The target is a DUF2577 domain-containing protein from Lachnospiraceae.

Target sequence: MEESEQTSLKGLFQGMCGGDVQVLQGIVKSASPLKIQIVNDEKLVIGPNITYVPRHLTNYTTTCSLSKGARGSVNGPTSDGSRLTDFNFSGSIMVYNALQAGETVHILSFNHGKQYYVLDRIS

Starting binder sequence: GSIILRVNAKIRRPPGSRTLRVEMKVPKSIPRKDLRDIAAAAALLVAAEQVGATPVASANDNKYVLKSDDDGDEIEVEIEVEIEDDN

Folding the sequences together gives this model.
């Protein structure tokens, strides 16, 4: 009983932990504070205290270098006929990419539906 | 001082679109004629990273084409640049 029960309880616990993780769809209702309506659950709106948002879905700072032959060059005329990759520049840039009202997201639900992690925008 | 470049990159990925905003400070020593191209290049590289694509073409003065790294679909990006002196 005890070793069999312990093995069964471990299996049940592992199944419950694995079974409580779901991928859901959400609609951003508000950006600040962040509020996301879970699709197909009209009463479930998740707020900032229980929703984890990855950095790339926030406003963040990154570095940018532009040099001759840099990856990501674009072809096209400039105002003086030069290509965009003809410039050397290195510096910090601010990226404003936080979730906005009306956007849709995929969300990971875990910890028995008590915590949520935003995976990415759907489109 | 410096110059502030603010860029709106509208990424058109049917059935919808979204706007990526980028801001950067650059030295006043950069010639004014180059500011729009630097801003567009920086924003386009960020947009390409965000959507998993590679810049491949310019359609006209403010429109660029990315090619999706996953399926090769073309993604249009419209760039608008605002230039402001940072006194």
């Amino acid at each position: 009983m005890e070793e069999s029960e312990q093995t069964s309880l471990k299996g049940l616990f592992q199944g419950m932990c694995g079974g409580d993780v779901q991928v859901l769809q959400g609609i951003v209702k508000s950006a600040s504070p962040l509020k996301i309506q879970i699709v197909n659950d009209e009463k479930l709106v998740i707020g900032p205290n229980i929703t984890y948002v990855p950095r790339h879905l926030t406003n963040y700072t990154t570095t940018c270098s532009l040099s001759k032959g840099a990856r990501g060059s674009v072809n096209g005329p400039t105002s003086d006929g030069s290509r965009l990759t003809d410039f050397n520049f290195s510096g910090s840039i601010m990226v404003y990419n936080a979730l906005q009202a009306g956007e849709t997201v995929h969300i990971l639900s875990f910890n028995h539906g008590k915590q949520y992690y935003v995976l990415d925008r759907i489109s | 001082g410096s110059i502030i470049l603010r860029v709106n990159a509208k990424i058109r990925r049917p059935p919808g679109s979204r706007t990526l905003r980028v801001e950067m400070k650059v030295p006043k020593s950069i010639p004014r004629k180059d500011l729009r191209d630097i801003a567009a290049a920086a924003a386009l590289l960020v947009a390409a990273e965000q959507v998993g694509a590679t810049p491949v073409a310019s359609a006209n003065d403010n429109k660029y084409v990315l090619k999706s790294d996953d399926d090769g679909d073309e993604i249009e990006v419209e760039i608008e640049v605002e230039i402001e002196d940072d006194n």

All structures and effects described here come from computational prediction and may not reflect real binding.

## Trial 1: M24Q and A57S

Binder M24, in strand 2, lies against target F89 and I93, while binder A57, in a loop, has no stable contact. For binding to the target, the pair is predicted to be neutral, and the starting design remains the parent. The binder shifts, with Q24 keeping I93 but losing F89, and S57 grazing target D80 and S82. Glutamine may be long enough to replace part of methionine's packing.

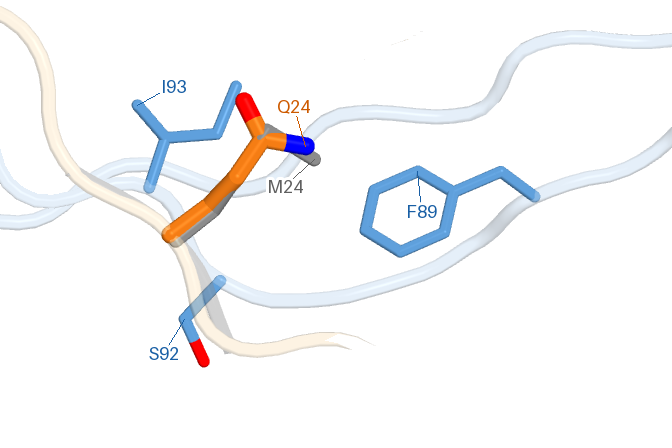
M24Q beside target F89, S92 and I93, with the old side chain gray, the new one orange and target residues blue, as in all close-ups. Dashes in these pictures mark polar contacts in a single prediction; a bond that most other predictions lack is treated as absent in the text.

## Trial 2: E23D and I30K

Binder E23, in strand 2, pairs its backbone with target M94 and both hydrogen-bonds to and rests on target Y96. Binder loop residue I30 brushes target F89. Under these edits, predicted affinity holds steady, and neither is kept. D23 preserves the glutamate's contacts, so the shorter acid appears sufficient. K30 trades its marginal contact for a hydrogen bond to the backbone of target N88.

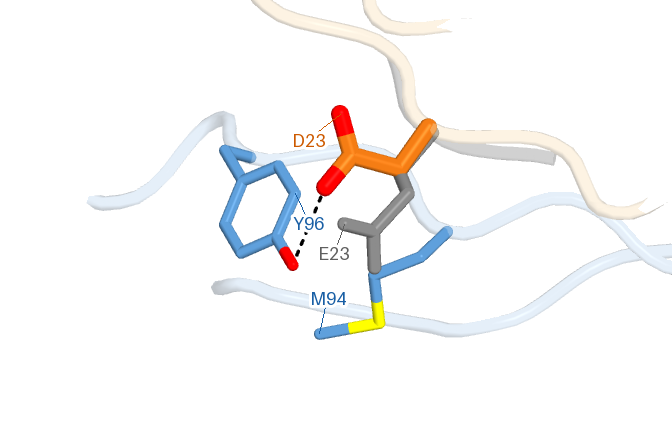
E23D with target M94 and Y96.

## Trial 3: M24S and V56Y

Binder M24 contacts target F89 and I93, and binder loop residue V56 only skims target N75. The predicted effect is an impairment, so the parent stands. S24 keeps I93 and hydrogen-bonds to the backbone of target S92, while Y56 lightly touches target S73. F89 contact is lost, but that was tolerated with Q24. Serine's small size or the added tyrosine could be responsible.

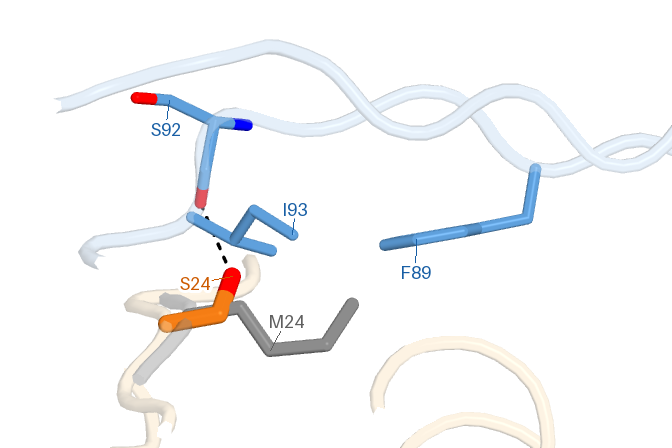
M24S with target F89, S92 and I93.

## Trial 4: L45A and Y64M

Binder L45, in helix 1, sits against target G72, and binder Y64, in strand 4, has no lasting contact. For binding, the edits are expected to be neutral, and they are dropped. A45 just reaches target V74, and M64 makes no stable contact either. Elsewhere, binder R18 gains a salt bridge to target D120 and binder Q50 meets target H56, which may offset the lost leucine packing.

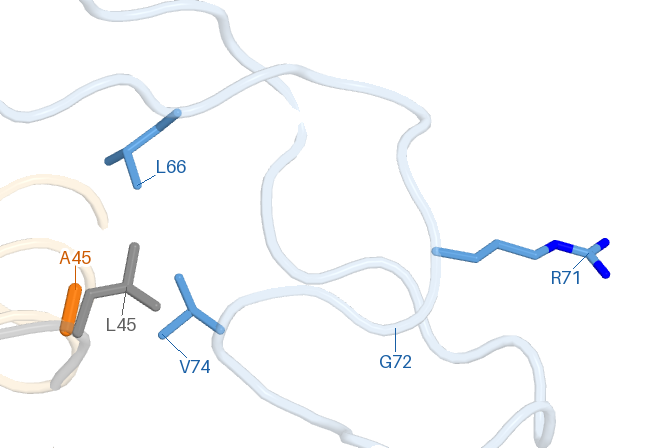
L45A with target L66, R71, G72 and V74.

## Trial 5: K25P and Q50E

Binder K25, in strand 2, grazes target S92, and binder Q50, in helix 1, hydrogen-bonds to target Y60 and N97. Under these edits, predicted affinity goes up, and both enter the new parent. In a shifted pose, P25 and binder E23 lie against target M94, and E50 adds a hydrogen bond to target H56 while keeping Y60 and N97. A carboxylate plausibly suits this cluster of hydrogen-bond donors, and proline offers methionine a nonpolar surface. The two contributions cannot be separated.

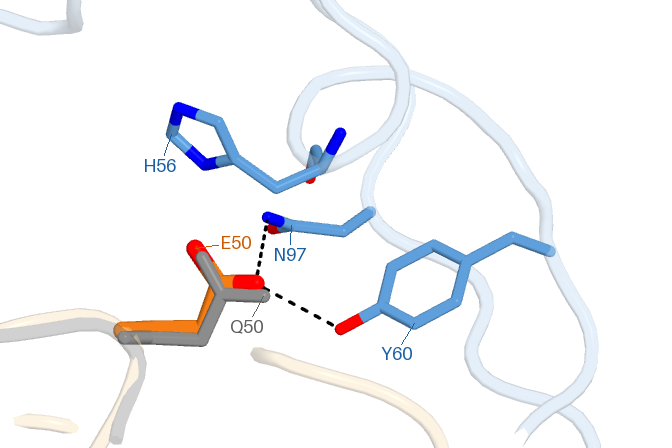
Q50E with target H56, Y60 and N97.

## Trial 6: E23A

Binder E23 pairs with the backbone of target M94, leans on M94 and Y96, and hydrogen-bonds to Y96. Alanine is predicted to make little difference and is not retained. A23 loses the Y96 hydrogen bond and the M94 packing but keeps the backbone pairing and its contact with Y96, while binder V22 picks up target V95. Together with E23D, this suggests that the backbone matters more here than the side chain.

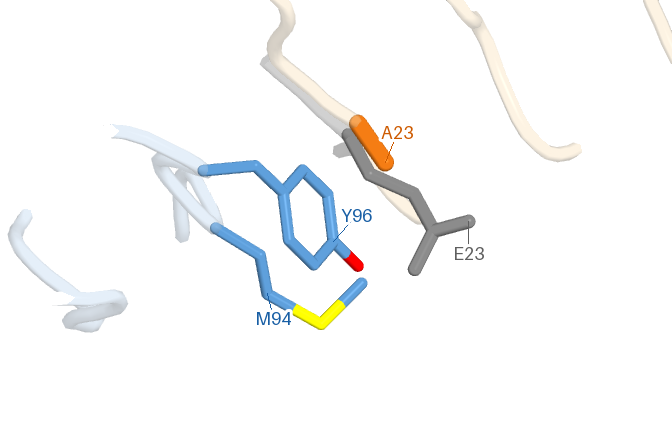
E23A with target M94 and Y96.

## Trial 7: I38Y

Binder I38, in helix 1, nestles against target F87 and F89. For binding to the target, I38Y is predicted to be detrimental, and the parent is unchanged. Y38 holds only F87. Binder V22, P25 and V26 also lose their contacts with target I93, M94 and F89, respectively. The larger ring probably fits poorly here and disturbs neighboring packing.

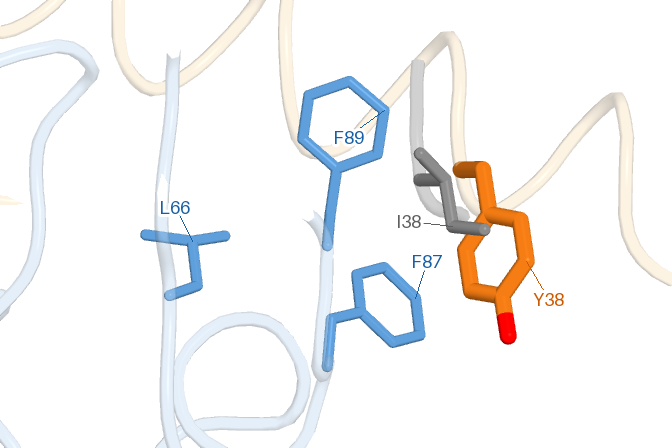
I38Y with target L66, F87 and F89.

## Trial 8: D37Y

Binder D37, in helix 1, rests against target F87. Under D37Y, expected affinity goes down, so the aspartate stays. The binder shifts, and Y37 lies on target T78 and L84 instead of F87. The bulky ring may be accommodated only by moving the helix to a less favorable position.

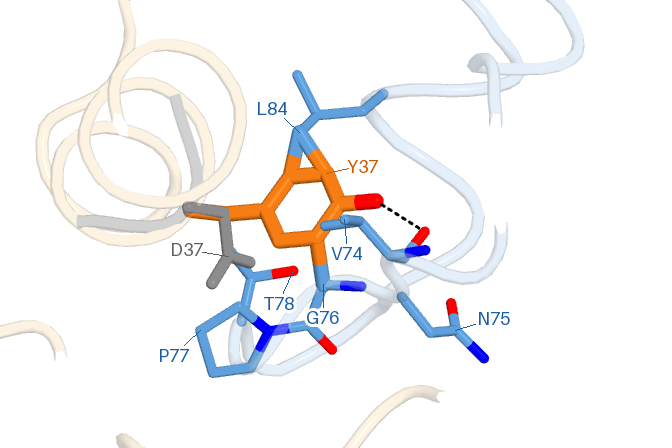
D37Y, with the old binder laid onto the new pose, near target V74, N75, G76, P77, T78 and L84.

## Trial 9: I38Y and S58A

Binder I38 contacts target F87 and F89, whereas binder loop residue S58 has no consistent partner. The prediction is an impairment, and both edits are discarded. Y38 reaches both phenylalanines this time, and A58 stays unengaged. As the pose shifts, binder Y64 gains target L84, but binder V26 and I30 lose target F89 and binder A41 loses target L66. Tyrosine again seems to displace its neighbors.

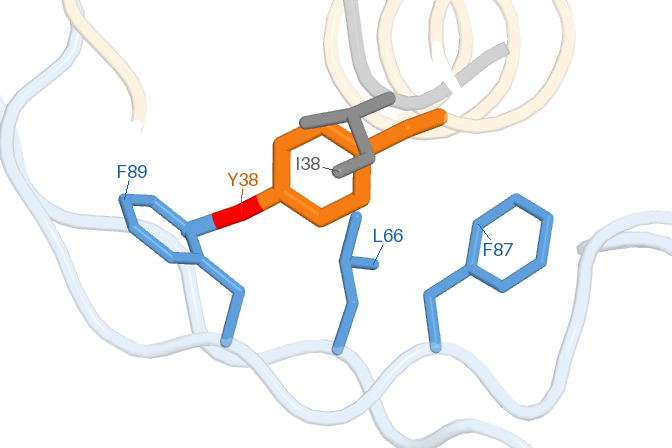
I38Y with target L66, F87 and F89.

## Trial 10: I38Y and V56T

The edit at binder I38, beside target F87 and F89, is now paired with one at binder V56, which skims target D80 and S82. For binding, the combination is predicted to be detrimental and is not adopted. Y38 keeps both phenylalanines, and T56 has no stable contact. The pose moves, separating binder M24 and I30 from target F89 and binder A41 from target L66. Every I38Y variant costs surrounding contacts, which points to excess bulk.

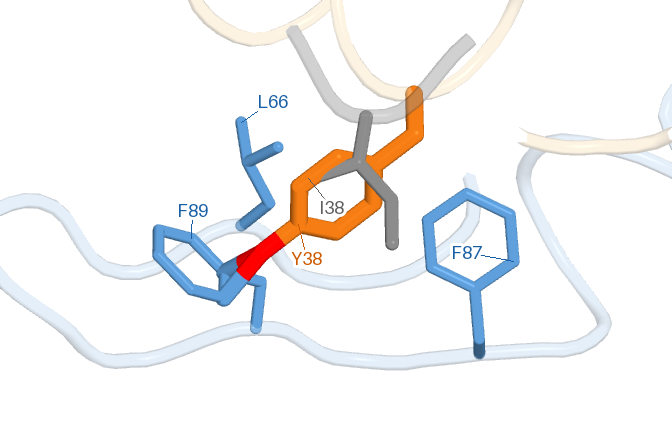
I38Y beside target L66, F87 and F89.

## Trial 11: L20F

Binder L20, in strand 2, lies against target V95 and N97. Under L20F, predicted affinity goes up, and this design becomes the parent. F20 contacts N97 but not V95, and binder R18 loses its hydrogen bond to N97. A flat ring may cover the asparagine better, but the contacts alone do not explain the gain.

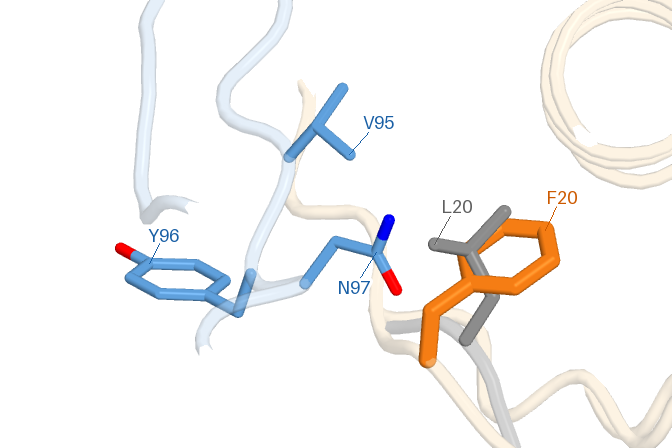
L20F with target V95, Y96 and N97.

## Trial 12: D34N and D37I

In helix 1 of the binder, D34 grazes target F87 and D37 rests on it. The predicted effect is a large impairment, and both aspartates stay. N34 settles onto F87 and I37 contacts target V74 and F87, while the pose shifts and binder L45 loses V74. Added nonpolar contact does not appear to help, perhaps because it repositions the helix. Either edit could contribute.

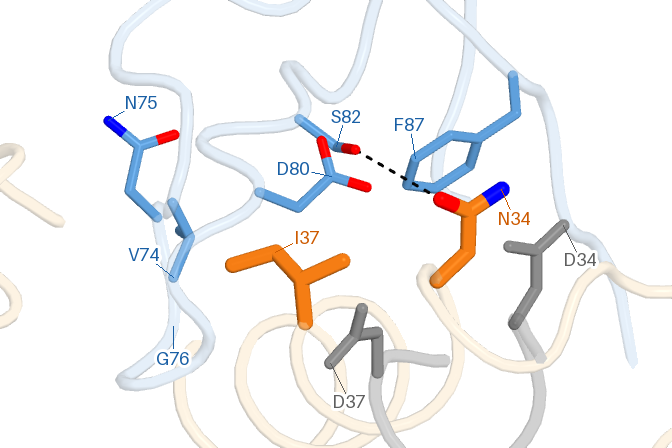
D37I and D34N with target V74, N75, G76, D80, S82 and F87.

## Trial 13: T54S

Binder T54, in strand 3, has no persistent contact with the target. For binding, T54S is predicted to be neutral and is not carried forward. S54 is likewise unengaged, although binder L45 loses target V74. Removing a methyl group away from the interface probably matters little.

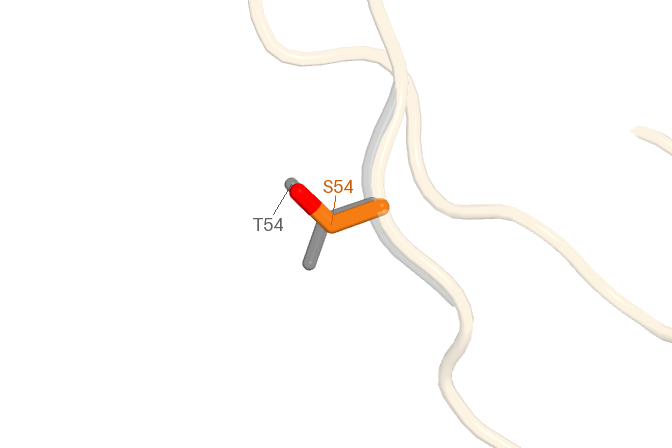
T54S, with the old binder laid onto the new pose and no target residue close enough to draw.

## Trial 14: V22T and V56T

Binder V22, in strand 2, touches target I93, and binder V56 has no stable contact in this parent. Under these edits, expected affinity holds steady, and the parent stands. T22 keeps I93, probably because threonine has nearly the shape of valine, and T56 brushes target G72 and S73. The pose shifts, taking binder L45 off target V74 but also separating binder R18 from the like charge of target R121.

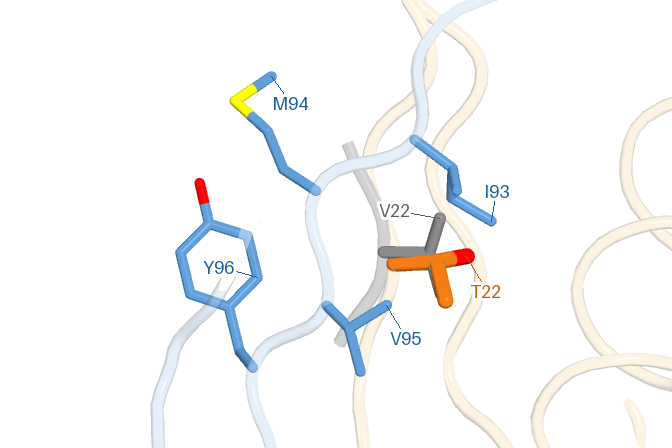
V22T with target I93, M94, V95 and Y96.

## Trial 15: D37I and S58A

Binder D37 lies against target F87, and binder S58 has no steady partner. A large impairment is predicted, and neither edit is kept. I37 spreads across target T78, L84 and F87, and A58 forms a backbone hydrogen bond with target N75. In the shifted pose, binder E50 gains packing against target H56 but loses the salt bridge it makes to target R121 in the parent. D37I is shared with trial 12 and is the likelier cause, though it is never tested alone. As with D37Y, a larger, more hydrophobic residue may draw the binder out of position.

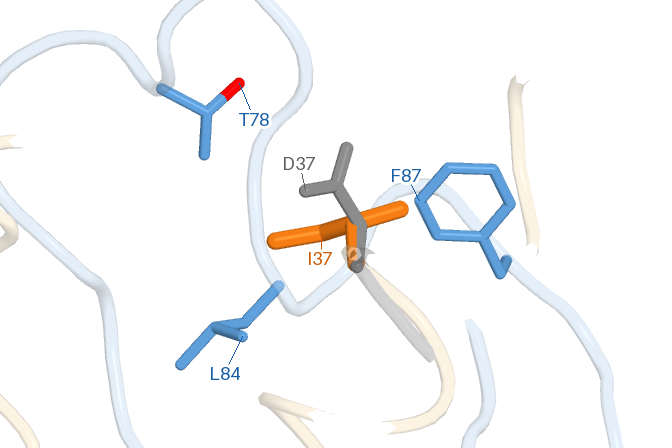
D37I with target T78, L84 and F87.

## Trial 16: E50V

Binder E50 hydrogen-bonds to target H56 and N97 and forms a salt bridge with target R121, despite lying near the acidic target D120. For binding to the target, E50V is predicted to be strongly detrimental, and the glutamate is retained. V50 only grazes target H56, Y60 and N97. The pose shifts, binder R18 loses its packing against R121, and binder D37 gains contacts with target T78 and S79 while nearing the like charge of target D80. Short, nonpolar valine cannot supply the glutamate's polar interactions, which probably explains the loss.

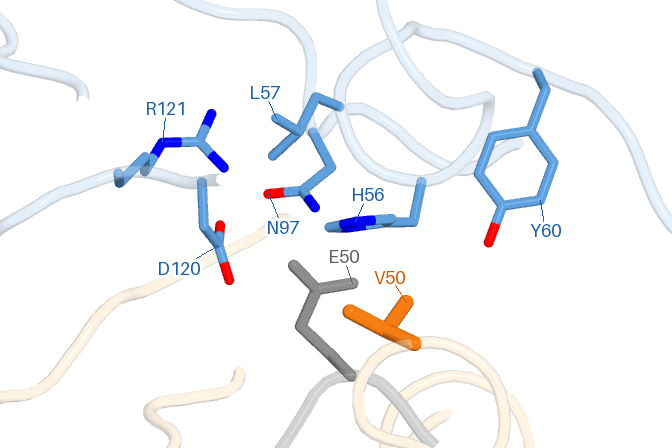
E50V with target H56, L57, Y60, N97, D120 and R121.

## What the predictions favor

The best design is that of trial 11, which carries L20F, K25P and Q50E and is predicted to bind far better than the starting design.

Final binder sequence: GSIILRVNAKIRRPPGSRTFRVEMPVPKSIPRKDLRDIAAAAALLVAAEEVGATPVASANDNKYVLKSDDDGDEIEVEIEVEIEDDN

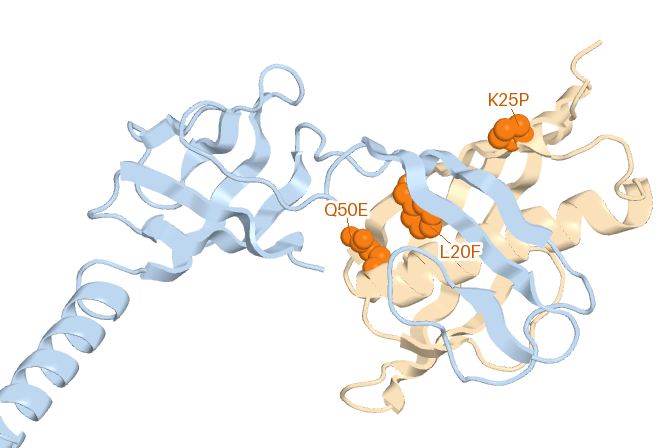
The final complex, with the target pale blue, the binder pale orange and side chains that differ from the start as orange spheres.

The predictions favor a binder strand that pairs with the target's, through the backbones of binder R21 and E23 against target Y96 and M94. Position 23 tolerates aspartate or alanine, and position 22 tolerates threonine. Phenylalanine is preferred to leucine at binder position 20, beside target N97. Proline at 25 is carried along without evidence of a benefit of its own.

A nonpolar surface completes the fit. Binder M24, V26, I30 and I38 gather around target F89, while binder A41 and L45 meet target L66 and binder V46 meets target V95. Position 38 favors isoleucine over the bulkier tyrosine, and position 37, beside target F87, is best left as aspartate. Binder position 50 favors a long polar side chain, with glutamate in the best design reaching target H56, N97 and R121, near a salt bridge from binder R18 to target D120.

The changes to avoid are tyrosine at binder position 38, tyrosine and probably isoleucine at 37, and valine at 50. Edits at positions 54, 56, 57, 58 and 64, which make little contact with the target, bring no predicted gain in the variants tried.